This design review covers a nanobody built against a DUF115 domain-containing protein from Actinomycetes. Every structure and every binding outcome below is computed from models, and none has been tested at the bench.

Target sequence: MEVNDFYWYSRQITDQLAPKISPKYRPIVLASGGAGAWDLAIPILVGALSKEDVVITTAEKDALRELMEFRREPLTYLEQIRTSD

Starting nanobody: QVQLQESGGGLVQAGGSLRLSCAASGHTPSILRIGWFRQAPGKEREFVGAIIILFDTTSYADSVKDRFTISRDNAKNTVYLEMNNLKPEDTAVYYCAAIRRISTIRTSASDYNYWGQGTQVTVSS

Here is the predicted structure of the unmutated complex.
Amino acid sequence: MEVNDFYWYSRQITDQLAPKISPKYRPIVLASGGAGAWDLAIPILVGALSKEDVVITTAEKDALRELMEFRREPLTYLEQIRTSD
Amino acid sequence: QVQLQESGGGLVQAGGSLRLSCAASGHTPSILRIGWFRQAPGKEREFVGAIIILFDTTSYADSVKDRFTISRDNAKNTVYLEMNNLKPEDTAVYYCAAIRRISTIRTSASDYNYWGQGTQVTVSS
Repeated sequence: MEVNDFYWYSRQITDQLAPKISPKYRPIVLASGGAGAWDLAIPILVGALSKEDVVITTAEKDALRELMEFRREPLTYLEQIRTSD
Repeated sequence: QVQLQESGGGLVQAGGSLRLSCAASGHTPSILRIGWFRQAPGKEREFVGAIIILFDTTSYADSVKDRFTISRDNAKNTVYLEMNNLKPEDTAVYYCAAIRRISTIRTSASDYNYWGQGTQVTVSS
């Protein structure tokens, strides 16, 4: 994965998943992404999905895992997220 | 691992239509990107189009834009290449391919990790 891939996918997956988290976390995720700080936005999104027990698809979880691994972020919260399929 | 199988090739008259299928099996929930390539006799393998399945994002080579459409069936884990207004120069072996890692659309065959065996499309004049 190249840096441009990271930014592009981070924006796409955030646009797709941010509507599923509450107003408690959504503005923080969107503000971080809007500032171009995807290295902050993605871990915050993952934490919110985990804390709010949001169910996502396996494909979405796998994409988030690759993004987190690219940044060398811990996967603890990500792996707790349940998948619908 | 990911296994890809193309089907739907055959002989068609110029101006006709054909739909190719690419069925993915194995660890398919992690397949996020499917590309279509083609190779005519004596030529190099050429990019046709691709889809990022997670976002339904598609891109096409200029030579096939507006004539070919890539779509998917989530329930069948299958990607389609719908080819319309076919021309003799579209005659080739068509391959589907997949990238193991997430990425934007890639047009180089060397970026694809998994390949099907190919299906022949022949367009008669």

Residues are numbered sequentially along each chain, so binder positions do not follow an antibody numbering scheme.

The starting design sits across two helical stretches of the target, one running through D5, W8, Y9, Q12, I13 and Q16, the other through A59, E60, A63 and E66. From the binder's second loop, F55 covers the first stretch from W8 to Q16, I52 packs against W8, and L54 rests on A59 and E60. From the third loop, I102 lies among M1, Y9, A63, E66 and L67, and its backbone hydrogen-bonds to E66. Nearby, S103 offers a backbone hydrogen bond to Y9, T104 hydrogen-bonds to D5 and packs on W8, and R106 forms a salt bridge with D5. The first loop adds only P29, against T58. The site is partly greasy and partly acidic. This design is the first baseline.

## Variant 1: I52L + T57S

Both swaps are in the binder's second loop. I52 packs on the target's W8, while T57 only grazes the same residue. Following I52L + T57S, the complex with the target is predicted to be less stable, and the baseline stays. The model does not settle on a clear placement, so there are no new contacts to read. Both swaps are chemically mild, and the old contacts alone do not explain the drop.

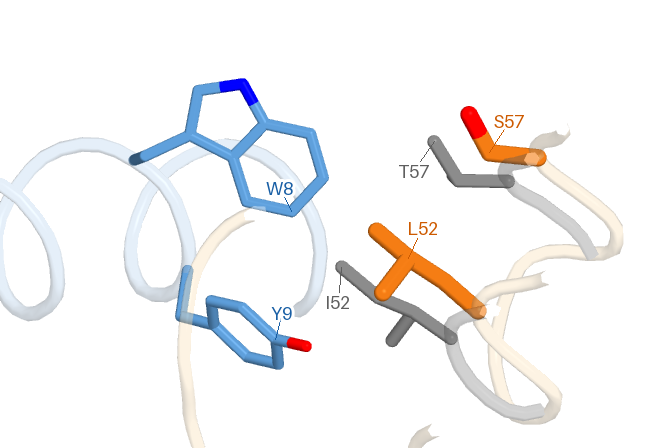
Close-up of I52L + T57S near the target's W8 and Y9, with the old side chains in gray, the new ones in orange and the target's residues in blue. In every panel, a dashed line is a polar contact in that particular model; the text goes by what most predictions agree on, which may be fewer bonds.

## Variant 2: S30R + L32F + I52Y

S30 and L32, in the first loop, have no lasting contact with the target. I52 again packs on W8. The S30R + L32F + I52Y variant is thought to leave this binder less able to bind the target, so the baseline is unchanged. Its modeled position is too uncertain to assign contacts. All three new side chains are larger, and the tyrosine may be too bulky for the space I52 fills beside W8, though the swaps are not separated.

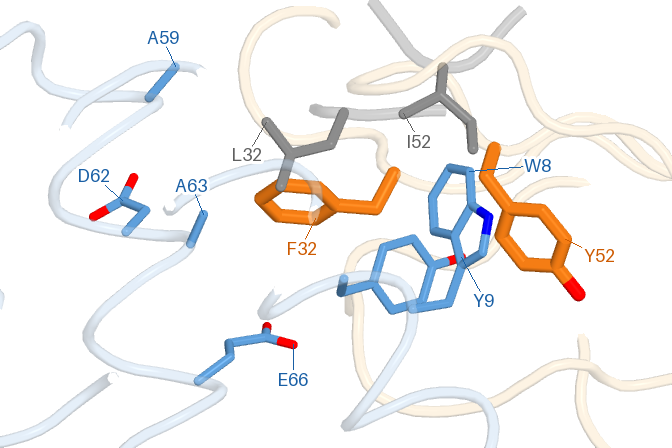
Close-up of L32F and I52Y, with the target's W8, Y9, A59, D62, A63 and E66.

## Variant 3: L54F + R101K

L54, in the second loop, packs on the target's A59 and E60. R101, in the third, makes only slight contact with E66. The L54F + R101K form of the binder is predicted to grip the target less tightly, and the baseline holds. No dependable arrangement emerges from the model. Lysine keeps arginine's positive charge, so the bulkier ring at 54 is perhaps the likelier problem, but the pair was tried only together.

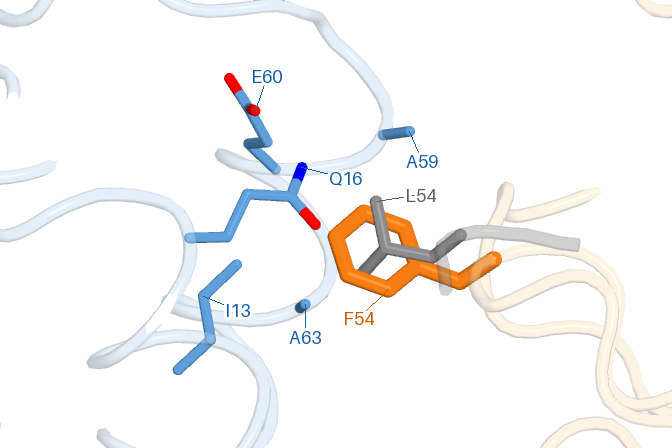
Close-up of L54F, with the target's I13, Q16, A59, E60 and A63.

## Variant 4: P29S + S103T + T104K

P29 packs on the target's T58. In the third loop, S103 gives a backbone hydrogen bond to Y9, and T104 hydrogen-bonds to D5 through both backbone and side chain while packing on W8. Following P29S + S103T + T104K, the complex with the target is predicted to be more stable. All three swaps carry forward into a new baseline.

S29 still packs on T58, but T103 and K104 now only brush D5 and Y9. Elsewhere, S30 gains a hydrogen bond to D62, and L54 adds packing on I13 and a backbone hydrogen bond to Q16. F55 loses Q16, and R106 loses its salt bridge with D5. The gains around L54 may outweigh those losses, but the contacts are mixed and no single swap can take the credit.

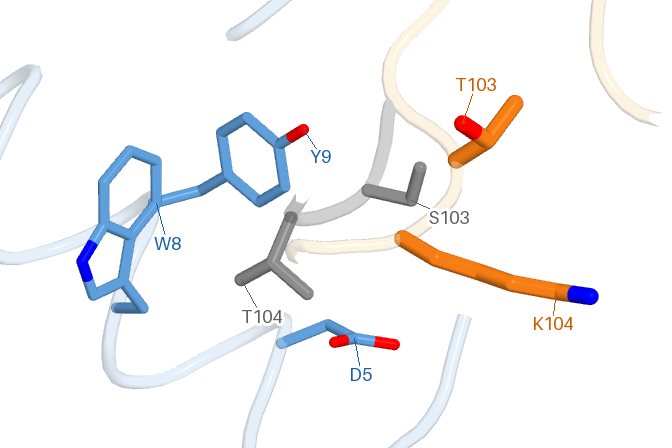
Close-up of S103T and T104K, with the target's D5, W8 and Y9.

## Variant 5: I52V + I102Y + K104G

In the new baseline, I52 packs on the target's W8, and I102 keeps its contacts with M1, Y9, A63, E66 and L67 plus its backbone hydrogen bond to E66. K104 lies loosely near D5 and Y9. The I52V + I102Y + K104G variant is thought to leave this binder far less able to bind the target, so none of it is kept. The modeled complex has no reliable placement, and nothing in it shows which of the three swaps does the harm.

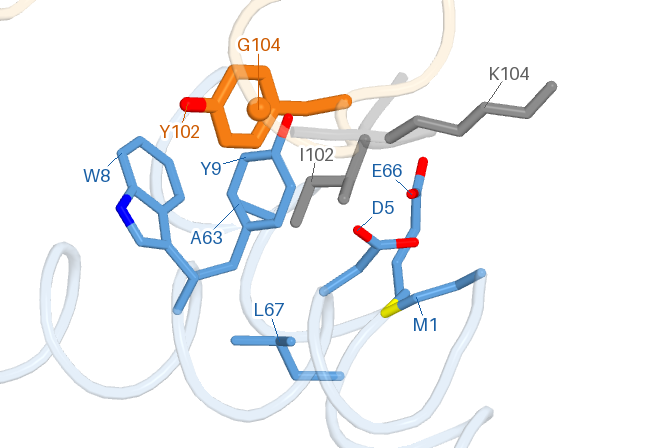
Close-up of I102Y and K104G laid onto the earlier design's pose, with the target's M1, D5, W8, Y9, A63, E66 and L67.

## Variant 6: L32K + I102D + I105D

L32 now packs on the target's A59, and I102 holds its greasy position by Y9 and A63. I105, also in the third loop, packs on D5 and W8 and gives D5 a backbone hydrogen bond. The L32K + I102D + I105D form of the binder is predicted to grip the target much less tightly, and the baseline stands. The model finds no stable fit. The two aspartates probably hurt most, since they put negative charge near the target's E66 and D5 where greasy side chains had been.

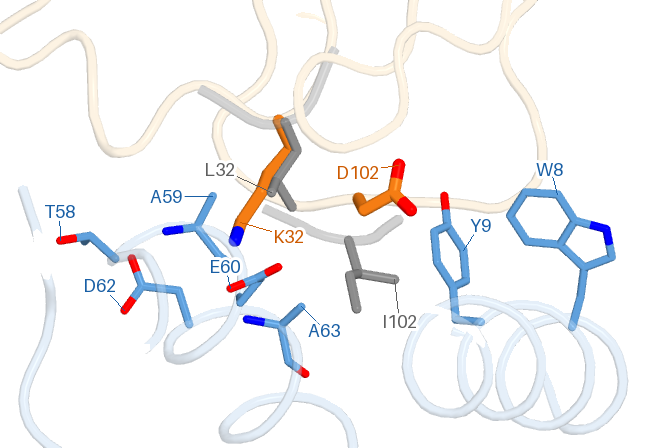
Close-up of L32K and I102D laid onto the earlier design's pose, with the target's W8, Y9, T58, A59, E60, D62 and A63.

## Variant 7: L32Y + L54E + F55Q

L32 packs on the target's A59. L54 packs on I13, A59 and E60 and hydrogen-bonds to Q16 through its backbone, while F55 covers W8, Y9, Q12 and I13. Following L32Y + L54E + F55Q, the complex with the target is predicted to be much less stable, and the baseline remains. No trustworthy set of new contacts comes out. A likely reason is that two greasy anchors turn polar together, one of them gaining a negative charge beside E60.

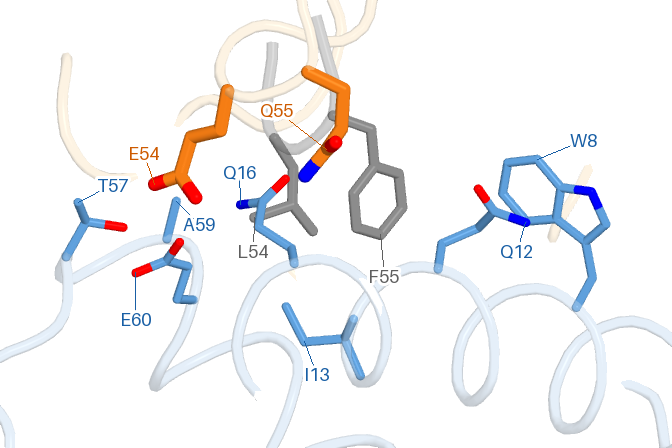
Close-up of L54E and F55Q laid onto the earlier design's pose, with the target's W8, Q12, I13, Q16, T57, A59 and E60.

## Variant 8: I102Y + A109P

I102 still packs among the target's M1, Y9, A63, E66 and L67. A109, further along the third loop, has no steady contact with the target. The I102Y + A109P variant is thought to leave this binder far less able to bind the target, and the baseline is kept. The model cannot place the binder with any certainty. Proline restricts the backbone, so it may disturb the loop's shape, but the tyrosine could equally be at fault.

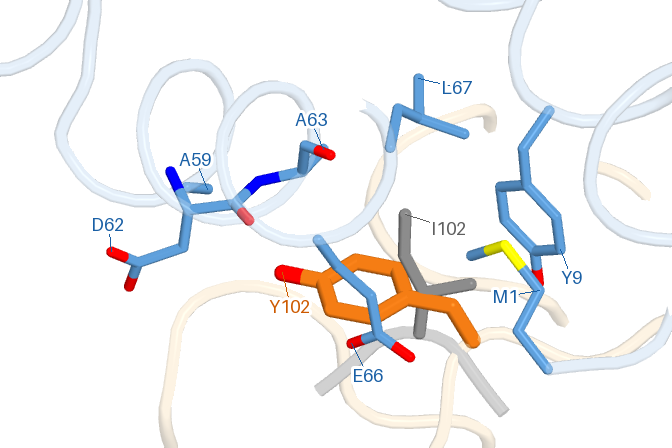
Close-up of I102Y, with the target's M1, Y9, A59, D62, A63, E66 and L67.

## Variant 9: S29L + S30A + L54G

S29 packs on the target's T58, S30 hydrogen-bonds to D62, and L54 packs on I13, A59 and E60 with a backbone hydrogen bond to Q16. The S29L + S30A + L54G form of the binder is predicted to grip the target much less tightly, so the baseline is untouched. The new interface stays unresolved. Glycine has no side chain to replace leucine's packing, and alanine cannot make serine's side-chain hydrogen bond, so either loss may contribute.

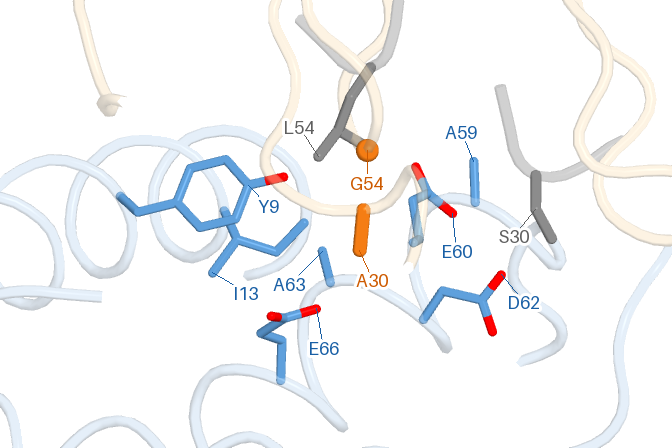
Close-up of S30A and L54G, with the target's Y9, I13, A59, E60, D62, A63 and E66.

## Variant 10: I102Y + T107D

I102 is the same greasy contact with the target's Y9, A63 and neighbors. T107, in the third loop, has no steady contact. Following I102Y + T107D, the complex with the target is predicted to be much less stable, and the baseline stays in place. The modeled geometry is too loose to interpret. The added negative charge may be unwelcome facing an acidic target surface, though the tyrosine is not ruled out.

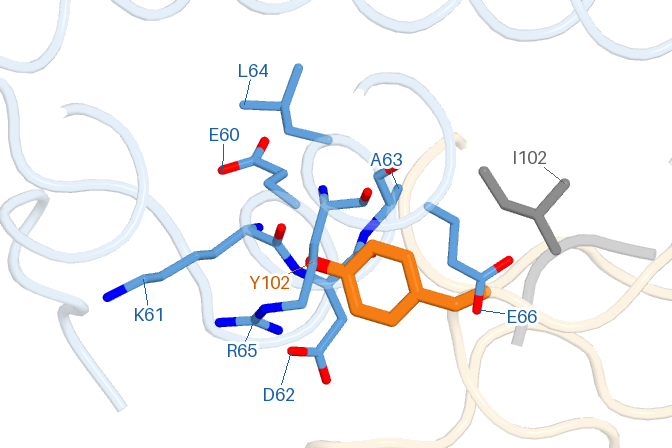
Close-up of I102Y laid onto the earlier design's pose, with the target's E60 to E66.

## Variant 11: R33N + I102Y

R33, in the first loop, hydrogen-bonds to the target's Y9, the same tyrosine that I102 packs against. The R33N + I102Y variant is thought to leave this binder far less able to bind the target, and neither swap is adopted. Again the model gives no firm placement. Asparagine is shorter than arginine and may not reach Y9, but the loss cannot be pinned on either position.

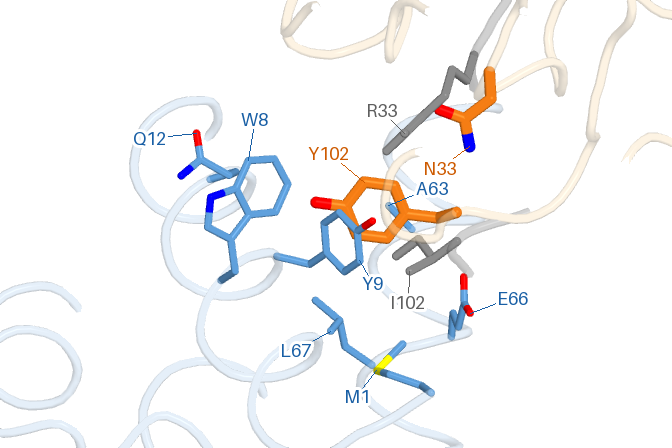
Close-up of R33N and I102Y, with the target's M1, W8, Y9, Q12, A63, E66 and L67.

## Variant 12: R101Y + I105V

In this baseline R101 packs on the target's E66 and forms a salt bridge with it. I105 packs on D5 and W8, with a backbone hydrogen bond to D5. The R101Y + I105V form of the binder is predicted to grip the target much less tightly, and the baseline is retained. No clear pose follows. Tyrosine lacks the positive charge that pairs with E66, which is the more obvious cost, since valine is only slightly smaller than isoleucine.

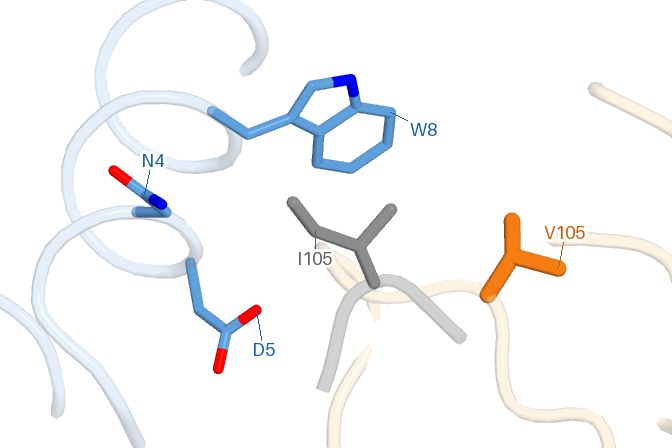
Close-up of I105V laid onto the earlier design's pose, with the target's N4, D5 and W8.

## Variant 13: L32K + K104G

L32 packs on the target's A59, and K104 makes only light contact with D5 and Y9. Following L32K + K104G, the complex with the target is predicted to be more stable, and both swaps enter the baseline.

K32 now forms salt bridges with D62 and E66 and packs on A63, while G104 gives D5 a backbone hydrogen bond. F55 regains Q16. In exchange, S30 loses D62, R33 loses Y9, and L54 loses its backbone hydrogen bond to Q16. Placing a positive charge between two acids is a plausible reason for the gain, though G104 may share in it.

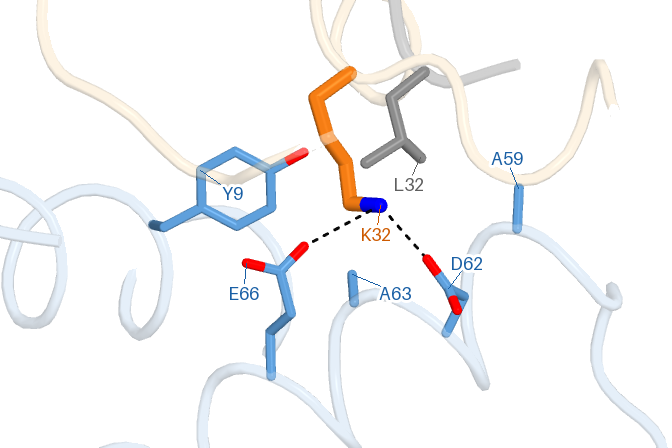
Close-up of L32K, with the target's Y9, A59, D62, A63 and E66.

## Variant 14: F55W + I102G

F55 spans the target's W8, Y9, Q12, I13 and Q16, and I102 keeps its packing around Y9 and A63. The F55W + I102G variant is thought to leave this binder far less able to bind the target, so the baseline does not move. The model offers no settled contacts. Glycine removes the whole side chain at 102, and tryptophan may be too large at 55; the two effects cannot be told apart.

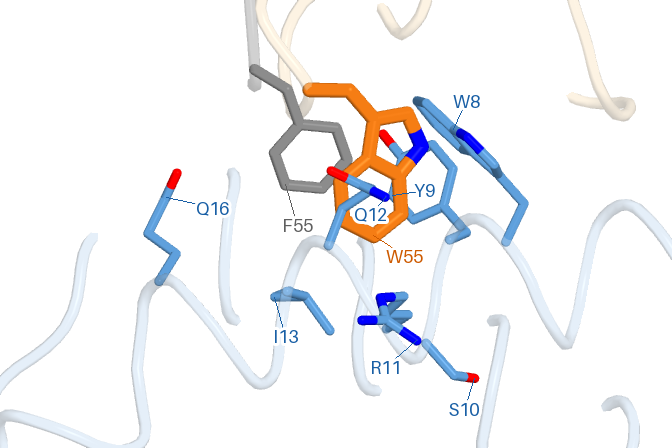
Close-up of F55W laid onto the earlier design's pose, with the target's W8 to I13 and Q16.

## Variant 15: F55L + T57D

F55 has the same broad contact, and T57 now packs on the target's W8. The F55L + T57D form of the binder is predicted to grip the target much less tightly, and the baseline persists. The binder's placement is left in doubt. Leucine is greasy but lacks the aromatic ring that F55 lays against W8 and Y9, while aspartate brings a charge to a spot beside tryptophan. Either could matter.

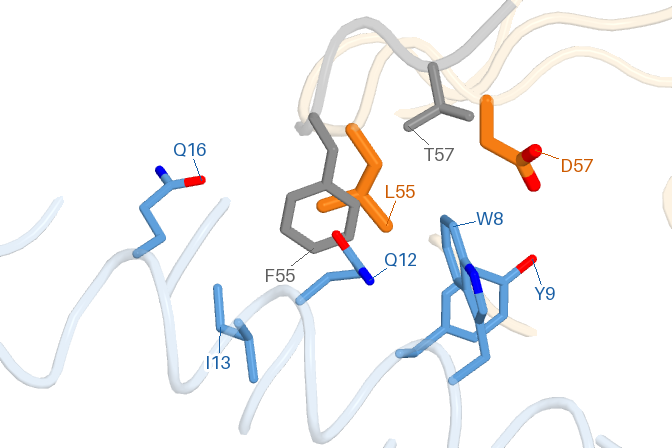
Close-up of F55L and T57D, with the target's W8, Y9, Q12, I13 and Q16.

## Variant 16: R33N + I52V + I102Y

R33 no longer has a steady contact with the target. I52 packs on W8, and I102 packs on M1, Y9, A63, E66 and L67 with its backbone hydrogen bond to E66. Following R33N + I52V + I102Y, the complex with the target is predicted to be much more stable, and all three swaps join the baseline.

N33 stays clear of the target. V52 packs on both W8 and Y9, and Y102 keeps M1, Y9, A63 and E66 but gives up L67 and the backbone hydrogen bond. T103 now packs on D5. S29 loses T58, and K32 loses A63 and its salt bridge with E66. Contacts are traded rather than simply added, so they do not fully explain so large a gain. Context seems to matter: this baseline is variant 5 plus K32 and N33.

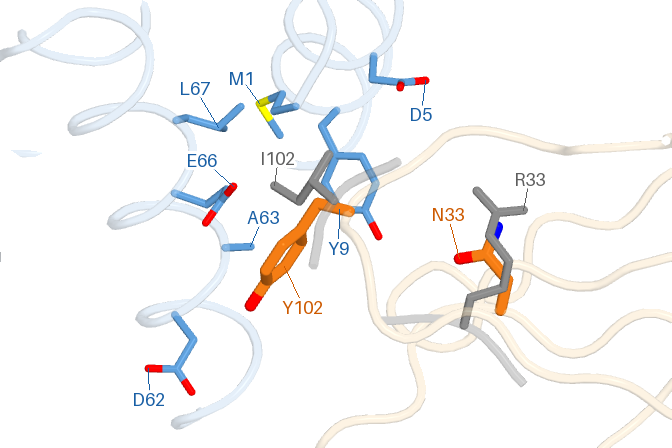
Close-up of R33N and I102Y, with the target's M1, D5, Y9, D62, A63, E66 and L67.

## Variant 17: V52F + Y102I + R106K

V52 packs on the target's W8 and Y9, Y102 on M1, Y9, A63 and E66, and R106 forms a salt bridge with D5. The V52F + Y102I + R106K variant is thought to leave this binder far less able to bind the target, and the baseline is preserved.

F52 keeps W8 but loses Y9. I102 recovers L67 and the backbone hydrogen bond to E66, S29 returns to T58, and K32 regains A63 and E66. K106 has no steady contact, and T103 leaves D5. Losing both contacts with D5 may outweigh what is recovered, though the three swaps remain entangled.

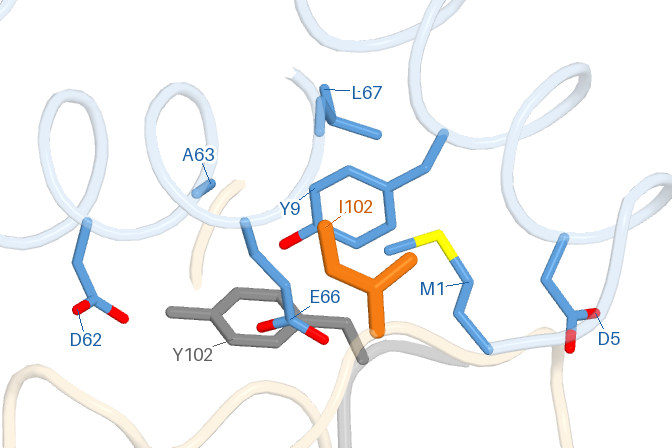
Close-up of Y102I, with the target's M1, D5, Y9, D62, A63, E66 and L67.

## Variant 18: V52A + T103N + R106Y

V52 packs on the target's W8 and Y9, T103 packs on D5, and R106 holds its salt bridge with D5. The V52A + T103N + R106Y form of the binder is predicted to grip the target much less tightly, and the baseline stands as it was. The model gives no dependable new contacts. Tyrosine cannot replace arginine's positive charge opposite D5, and alanine offers less surface to W8 and Y9, so both are reasonable suspects.

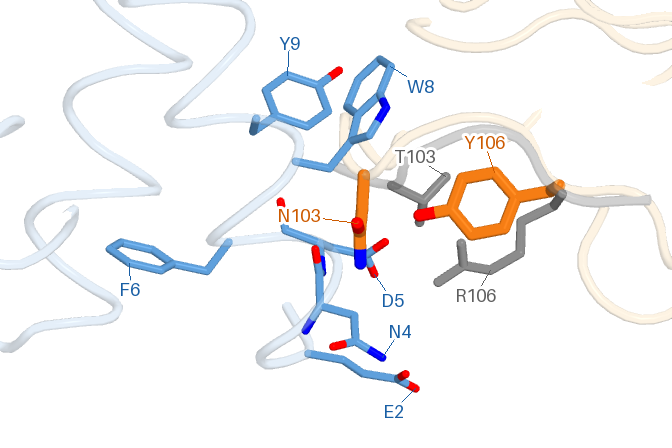
Close-up of T103N and R106Y laid onto the earlier design's pose, with the target's E2, N4, D5, F6, W8 and Y9.

## The design that stands

The best design is the baseline set by variant 16. It differs from the start by P29S, L32K, R33N, I52V, I102Y, S103T and T104G, and is predicted to bind far better than the starting nanobody.

Final nanobody: QVQLQESGGGLVQAGGSLRLSCAASGHTSSIKNIGWFRQAPGKEREFVGAIVILFDTTSYADSVKDRFTISRDNAKNTVYLEMNNLKPEDTAVYYCAAIRRYTGIRTSASDYNYWGQGTQVTVSS

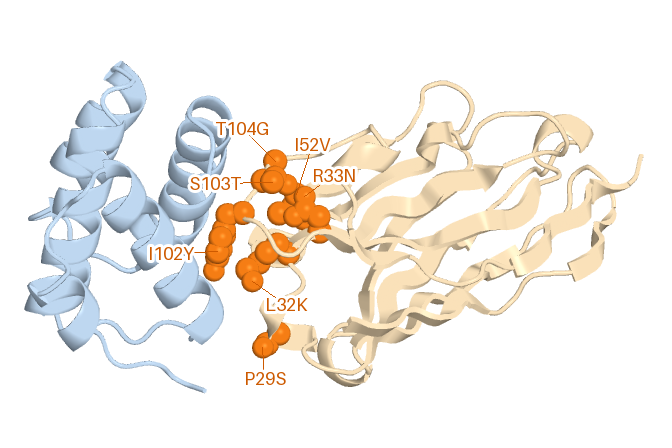
The whole final complex, with the target in pale blue, the binder in pale orange and the side chains that differ from the start as orange spheres.

## What this target wants from a binder

Every variant combines at least two swaps, so these lessons are leanings, not proofs.

The predictions favor a greasy second loop. Phenylalanine at 55 is the broadest anchor, reaching from the target's W8 to Q16, and variants with glutamine, tryptophan or leucine there all fall. Position 54 favors leucine over phenylalanine, glutamate or glycine. Position 52 favors a compact, branched side chain: valine serves in the final design and isoleucine before it, while variants with leucine, tyrosine, phenylalanine or alanine do worse.

Position 102 needs a side chain that can pack around Y9 and A63. Tyrosine is favored only in the final setting, after four variants carrying it on an earlier baseline fell, so its neighbors matter. Aspartate and glycine there both appear in losing variants.

Near D5, the predictions favor arginine at 106, with lysine and tyrosine both in poorer variants, and glycine at 104, whose backbone hydrogen-bonds to D5. Lysine at 32 suits the acidic D62 and E66 in principle, but it arrived alongside G104 and its link to E66 is later lost. Arginine at 101 also looks worth keeping.

Above all, avoid adding negative charge. The target presents D5, E60, D62 and E66, and every variant that brings in an aspartate or glutamate is predicted to be much worse, though never with that swap alone. Test promising swaps singly, and retry a failed one when its surroundings change.